Designing a minibinder against a FadR/GntR family regulator

The target is a FadR/GntR family transcriptional regulator from Escherichia coli.

Target sequence: MQSGFDISEFTEARILVECAIIPLATRRIFPAMLSKLENELRLIEENADNPQIADQHDRDFHLLLLQASGNRVLQVFSDVLIAYFEKTRESLPDNDCQYFLDTASKQREILSYIKKGDAQMASELMRVHLLEKKI

Starting binder sequence: SYRELVRQRKEALAQLGENIHAMLALVEEQGDLSDEEVSAYASEFYRLLGRMAELREAIEAYEAEYGPQ

Predicted starting complex, target first:
């Protein structure tokens, strides 16, 4: 059984896809989409002591990034992400709100580099973030 | 065998990367994809993700029966 730091094949697929969308999202993102992404991060933070709700907003952040990429092939991965989060929901840390605060902090850093137009740094930070996720 | 399952998982991931990179290279060359190109790349993408999920289940079943490798 894999631990929270082991690479699973699904984590490998997430890294491949979610890092590939970053350059596209960086070029294509517009203010209304940035506001939606920032709102999901706020909702993770506000619900950090309620893992079921915080996890939903973590999922929605990643779905919005896929949408921002504007690539119809890669957006197919949205269905896979929804199924992934649903399947892994029972493995969420129940009494560790710091897990979700750390998640939001890392995703804010990724978003800050997208806003600066630095797709290379944003992609590398996404890769590291996904490697460090327990689930 | 276990080693063959791990090899097939790595190959499926490599093929997924190749499919994505080929699709992105085409977008760079021609600006967008036709509906037929989207359908073809998306179908292969789904197939490879399904293959990876099948291989994950097979590896987990092997480990459940024979222990960690």
């Amino acid at each position: 059984m894999q631990s929270g730091f082991d690479i699973s094949e699904f984590t490998e697929a997430r890294i491949l896809v979610e890092c590939a969308i970053i350059p596209l999202a960086t070029r294509r993102i517009f203010p209304a989409m940035l506001s939606k992404l920032e709102n999901e991060l706020r909702l993770i933070e506000e619900n950090a002591d309620n893992p079921q709700i915080a996890d939903q907003h973590d999922r929605d952040f990643h779905l919005l990034l896929l949408q921002a990429s504007g690539n119809r092939v890669l957006q197919v991965f949205s269905d896979v992400l929804i199924a992934y989060f649903e399947k892994t929901r029972e493995s969420l840390p129940d009494n560790d709100c710091q897990y979700f605060l750390d998640t939001a902090s890392k995703q804010r850093e990724i978003l800050s580099y997208i806003k600066k137009g630095d797709a290379q740094m944003a992609s590398e930070l996404m890769r590291v973030h996904l490697l460090e996720k327990k689930i | 065998s276990y080693r063959e399952l791990v090899r097939q998982r790595k190959e499926a991931l490599a093929q997924l990367g190749e499919n994505i990179h080929a699709m992105l290279a085409l977008v760079e060359e021609q600006g967008d994809l036709s509906d037929e190109e989207v359908s073809a790349y998306a179908s292969e993408f789904y197939r490879l993700l399904g293959r990876m999920a099948e291989l994950r289940e097979a590896i987990e079943a092997y480990e459940a029966e024979y222990g960690p490798q």

All structures and binding effects described here come from computation, not from measurement.

1. The predicted effect of S34A on binding, judged against the starting design, is neutral. Binder Ser34 lies in a loop and only grazes target Arg72. Alanine makes no lasting contact, and binder Val38 loses its packing on target Val73. The serine hydroxyl appears to contribute little, and the starting design remains the incumbent.

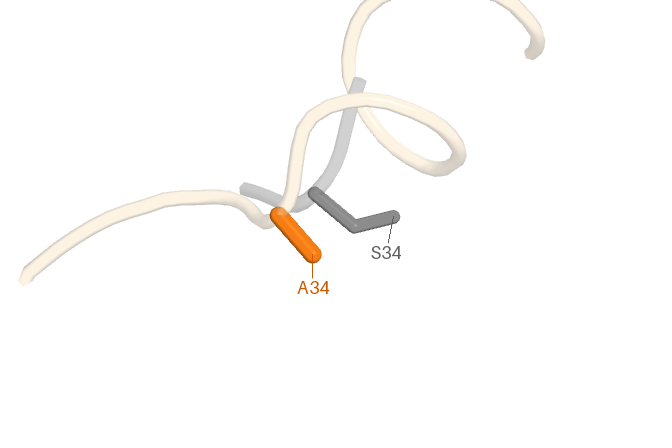
S34A, with the old side chain gray and the new one orange; target residues, blue in close-ups, are too distant to appear here. Only one of the repeated predictions is pictured each time, with dashes for its possible hydrogen bonds; the description keeps to bonds found in a majority of the models.

2. For F45Y, the predicted verdict is unfavorable. Phe45, in the binder's second helix, rests against target Val17, Val76 and Phe77, whereas the tyrosine variant cannot be placed reliably. The added hydroxyl probably suits this nonpolar patch poorly, since burying it without a hydrogen-bond partner costs energy. Phe45 stays.

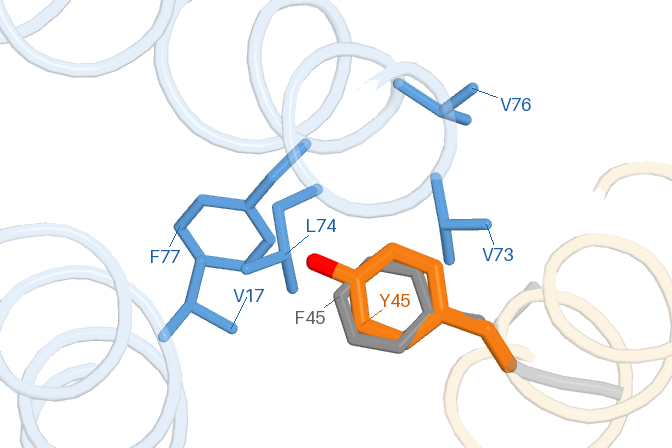
F45Y beside target Val17, Val73, Leu74, Val76 and Phe77.

3. L24M/V38W/R56N is likely a large setback. In the incumbent, first-helix Leu24 brushes the target, while second-helix Val38 packs against target Arg72 and Val73. Binder Arg56 lies against target Glu9, near the like charge of target Lys87. The variant has no dependable pose and is dropped. Tryptophan's bulk or the lost positive charge could be responsible, but the effects cannot be separated.

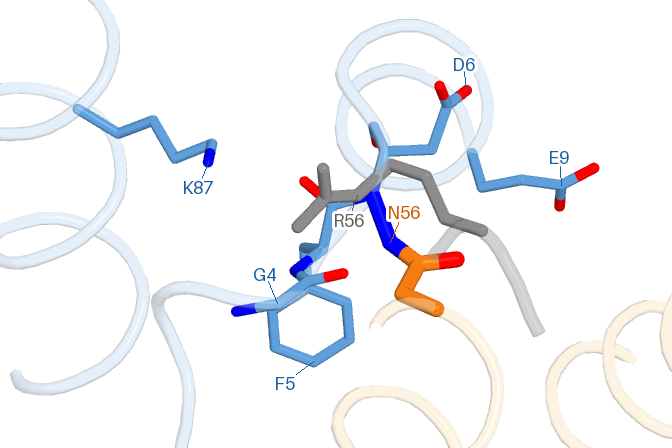
R56N with target Gly4, Phe5, Asp6, Glu9 and Lys87.

4. If we introduce L49W, we can expect tighter binding. Leu49, in the binder's second helix, scarcely reaches target Ala13, Phe77 and Val80. Tryptophan settles against target Phe10, Ala13 and Val80, so its broad ring plausibly covers hydrophobic surface that leucine leaves open. This variant becomes the incumbent.

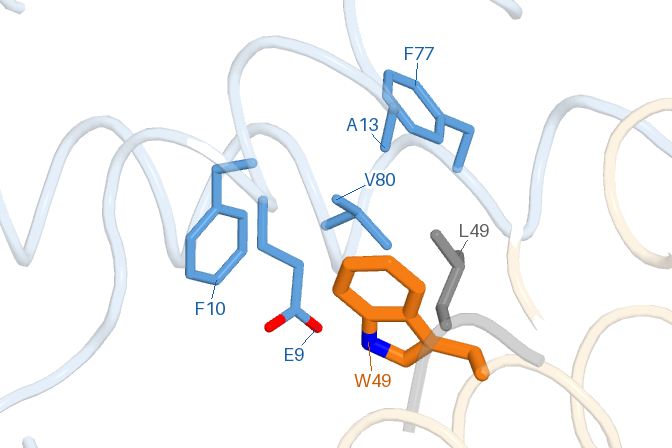
L49W among target Glu9, Phe10, Ala13, Phe77 and Val80.

5. With G17V/L24Y/V38E, the binder is predicted to engage the target much less readily. In the incumbent, first-helix Gly17 skims target Leu16, binder Leu24 meets target Ala20 and Leu24, and binder Val38 meets target Arg72 and Val73. No convincing complex emerges for the variant. Crowding along the first helix or charge at a packing position might explain this, and none of the mutations is kept.

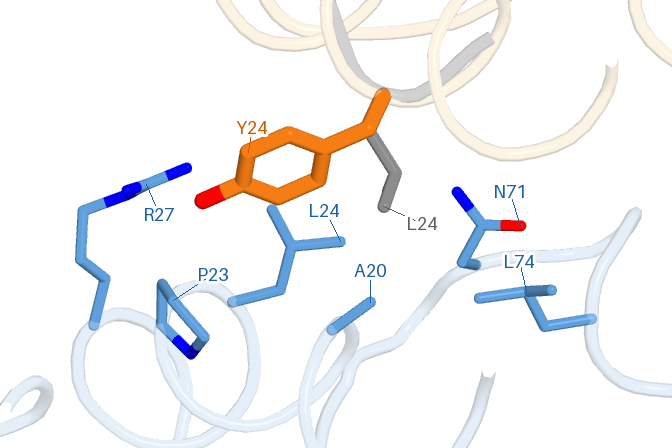
L24Y, overlaid on the earlier design's pose, near target Ala20, Pro23, Leu24 and Arg27.

6. Compared with the incumbent, W49M is predicted to be worse. Of tryptophan's target partners, Phe10, Ala13 and Val80, methionine retains only Val80. The salt bridge from binder Arg56 to target Glu9 also disappears. In this pose the slimmer side chain seems to cover the patch less well, and Trp49 is retained.

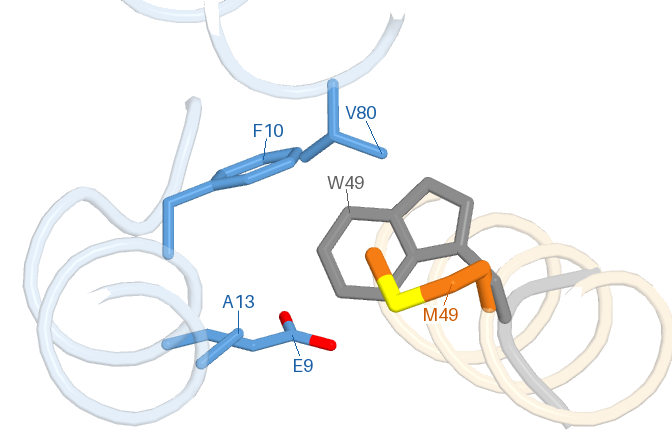
W49M with target Glu9, Phe10, Ala13 and Val80.

7. The computed effect of R9E/L13F/V27A, all in the first helix, is a reduction in binding. Binder Arg9 forms salt bridges with target Asp6 and Glu9, and its replacement puts a negative charge beside that same glutamate. Binder Phe13 extends leucine's packing on target Glu12 to Ala13 and Leu16, while binder Ala27 gives up faint contacts with target Arg28 and Asn71. Binder Trp49 also picks up target Met1. Repulsion may outweigh the added packing, and the incumbent stands.

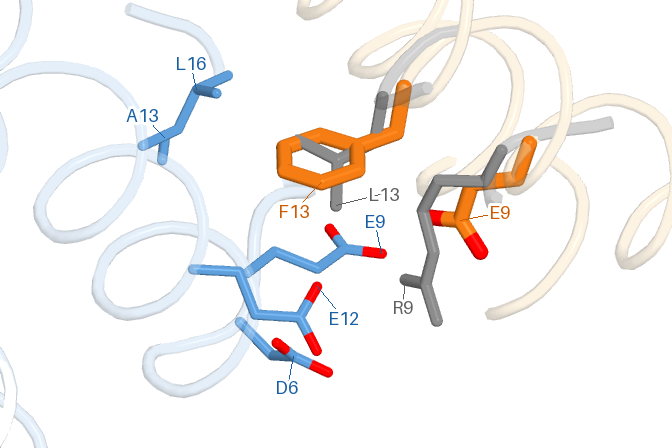
L13F and R9E facing target Asp6, Glu9, Glu12, Ala13 and Leu16.

8. For L13F alone, the predicted verdict is strongly favorable. Where leucine touches only target Glu12, the aromatic ring also spans Ala13 and Leu16, probably burying more of the target helix. Binder Glu60 loses contact with target Gly4, yet the variant becomes the incumbent. The loss in variant 7 therefore traces to R9E, V27A or both, which masked a useful mutation.

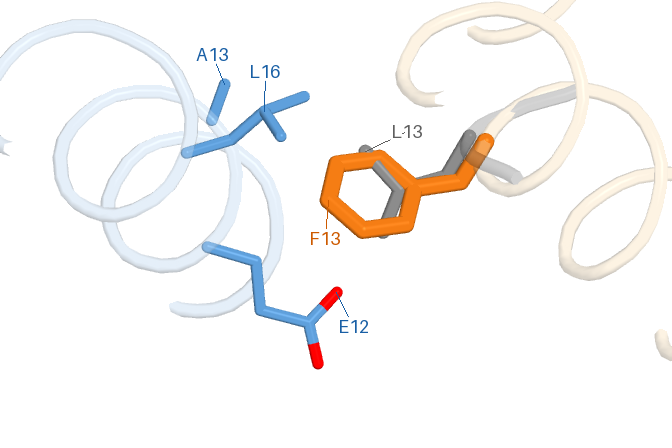
L13F against target Glu12, Ala13 and Leu16.

9. E28D/L33V/S34T is likely a major setback. Glu28, in the binder's first helix, forms a salt bridge with target Arg27, but aspartate holds no stable contact. In the binder loop, position 33 keeps its backbone hydrogen bond to target Arg72, and position 34 still only grazes that residue. Aspartate's shorter reach is thus the leading suspect, though it is not tested alone. The variant is discarded.

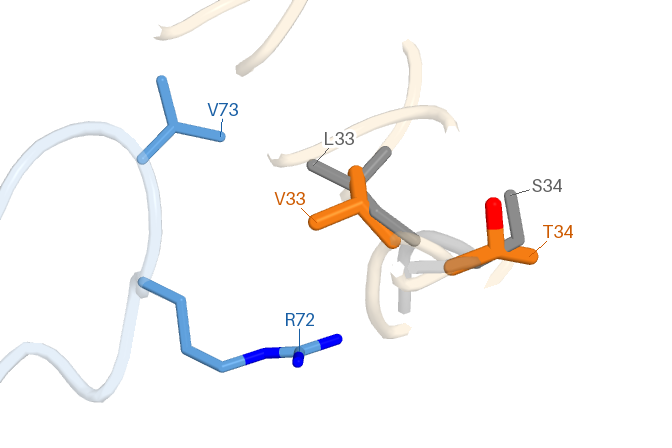
L33V and S34T near target Arg72 and Val73.

10. If we introduce W49M now that Phe13 is present, we can expect much looser binding. Methionine keeps target Ala13 but loses Phe10 and Val80, and binder Phe45 also parts from target Val80. As in variant 6, the mutation on its own appears to thin the hydrophobic packing. The incumbent is unchanged.

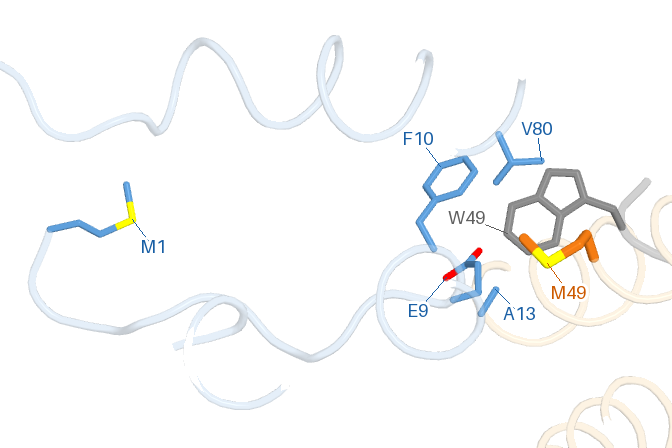
W49M beside target Met1, Glu9, Phe10, Ala13 and Val80.

11. Carrying G17S/V38L/W49M, the binder is predicted to bind far less readily. The mutations enlarge binder Gly17 beside target Leu16, lengthen binder Val38 beside target Arg72 and Val73, and remove the ring that covers target Phe10, Ala13 and Val80. The variant's placement is too uncertain for contacts to explain the loss, and it is set aside.

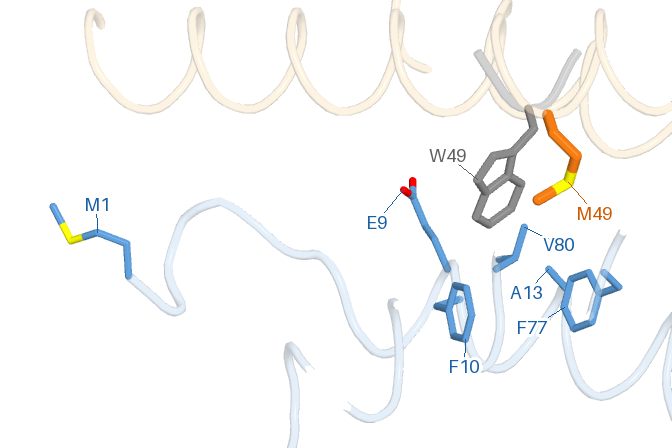
W49M with target residues including Phe10, Ala13, Phe77 and Val80.

12. Compared with the incumbent, L33V/S34T/W49M is predicted to be better. The loop keeps its backbone hydrogen bond and light contact with target Arg72, but the binder shifts position. Met49 now lies against target Phe5, Glu9, Phe10 and Ala13, leaving Val80. Binder Arg9 trades packing on target Glu9 for a salt bridge to Glu12, binder Ile20 moves from target Leu74 to Val17 and Phe77, and binder Met23 leaves target Asn71. Since W49M alone is harmful in the same background, the loop mutations seem to allow a pose that suits methionine. All three are carried forward.

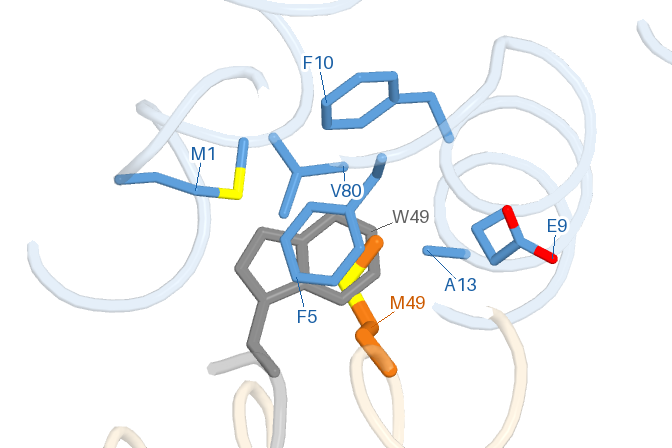
W49M among target Met1, Phe5, Glu9, Phe10, Ala13 and Val80.

13. The modelled effect of E28N, judged against the new incumbent, is a large reduction in binding. Binder Glu28 leans on target Leu24 and pairs with the charge of target Arg27, while asparagine offers only a hydrogen bond to Arg27. Binder Ile20, Met23 and Arg56 also lose contacts with target Phe77, Arg72 and Ser8, respectively. Together with variant 9, this suggests that both length and negative charge matter. Glu28 stays.

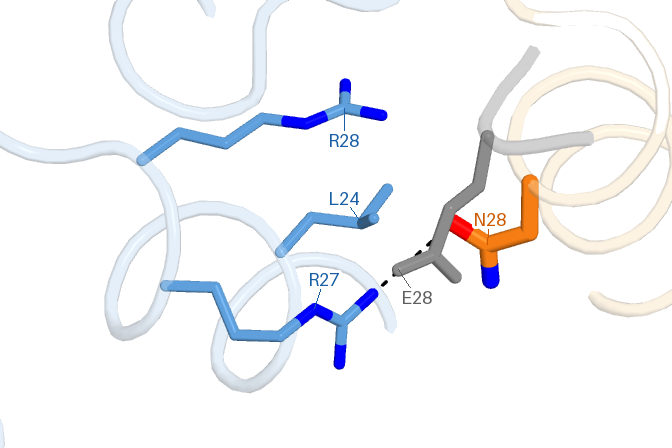
E28N near target Leu24, Arg27 and Arg28.

14. For E28Q/D35H/A53E, the predicted verdict is strongly unfavorable. The incumbent's Glu28 and second-helix Asp35 form salt bridges with target Arg27 and Arg72, respectively, and its Ala53 nestles against target Phe5 and Glu9. The variant yields no trustworthy pose and is rejected. Removing both acids while adding another near target Glu9 plausibly spoils the charge pairing, though no single mutation can be blamed.

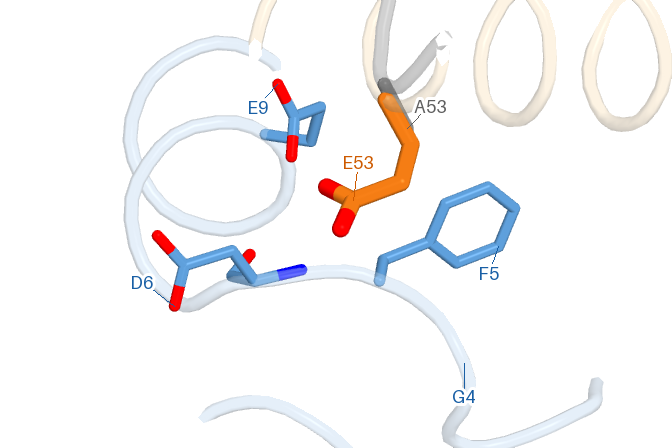
A53E, overlaid on the earlier design's pose, with target Gly4, Phe5, Asp6 and Glu9.

15. I20M/T34E/G50F is likely a severe setback. First-helix Ile20 of the incumbent sits against target Leu16, Val17 and Phe77, while its loop Thr34 and second-helix Gly50 just reach target Arg72 and Phe5, respectively. With no reliable arrangement for the variant, the cause stays open. Losing isoleucine's branched shape or adding a bulky ring could each disturb the fit. The incumbent holds.

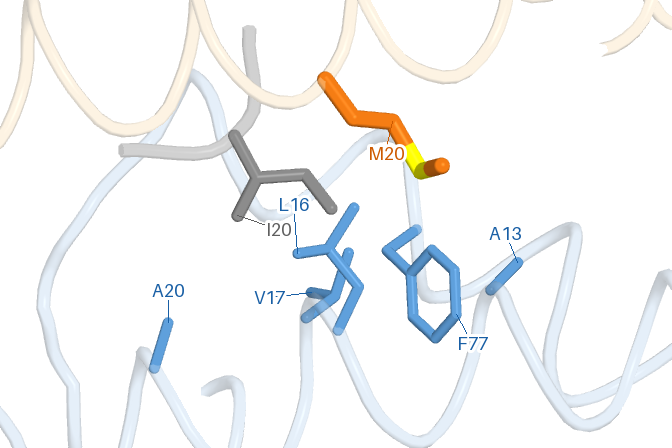
I20M beside target Ala13, Leu16, Val17, Ala20 and Phe77.

16. If we introduce R9F/F13H/E28R, we can expect far looser binding. In the incumbent, Arg9 pairs with target Glu9 and Glu12, Phe13 covers target Glu12 and Leu16, and Glu28 pairs with target Arg27. The variant finds no well-defined pose, perhaps because it removes one charge, reverses another and makes a packing ring more polar. It is not adopted.

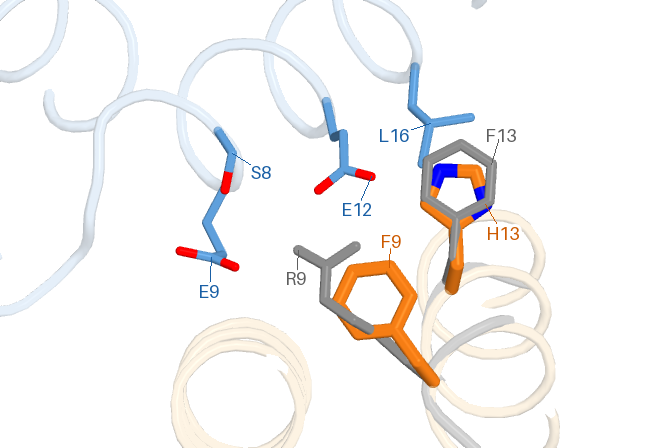
R9F and F13H, overlaid on the earlier design's pose, with target Ser8, Glu9, Glu12 and Leu16.

The best design overall is variant 12, which carries L13F/L33V/S34T/L49M relative to the start. It is predicted to bind far better than the starting design, and its interface is modelled with confidence.

Final binder sequence: SYRELVRQRKEAFAQLGENIHAMLALVEEQGDVTDEEVSAYASEFYRLMGRMAELREAIEAYEAEYGPQ

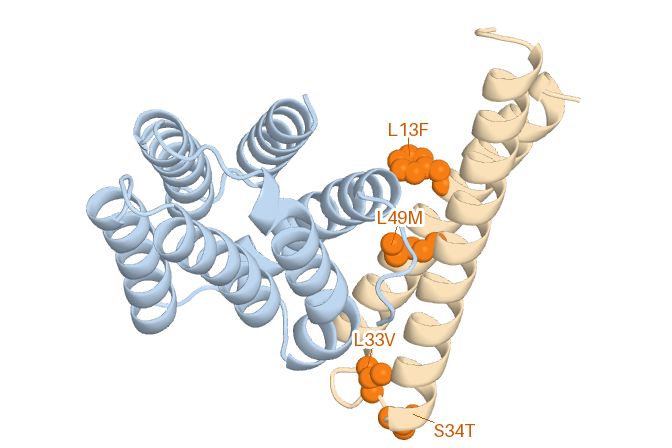
The final complex, with the target pale blue, the binder pale orange and side chains that differ from the start as orange spheres.

Against this target, the predictions favor a hydrophobic center bordered by complementary charges. In the center, they favor an aromatic ring at binder position 13, over target Glu12 and Leu16, and phenylalanine rather than tyrosine at position 45, against target Val17, Phe77 and Val80. Binder Ile20 adds nonpolar packing on target Leu16, Val17 and Phe77. Binder position 49 needs a hydrophobic side chain that reaches target Phe10 and Ala13: tryptophan with the original loop, or methionine when Val33 and Thr34 accompany it.

At the border, the clearest preference is for glutamate at binder position 28, opposite target Arg27. The favored design also keeps Asp35 opposite target Arg72, and Arg9 and Arg56 facing the acidic patch of target Asp6, Glu9 and Glu12.

The predictions argue against removing or reversing these charges, and against larger side chains at binder positions 17, 24, 38, 50 and 53. Most of these cautions rest on combined mutations, so they are less certain than those against F45Y and E28N.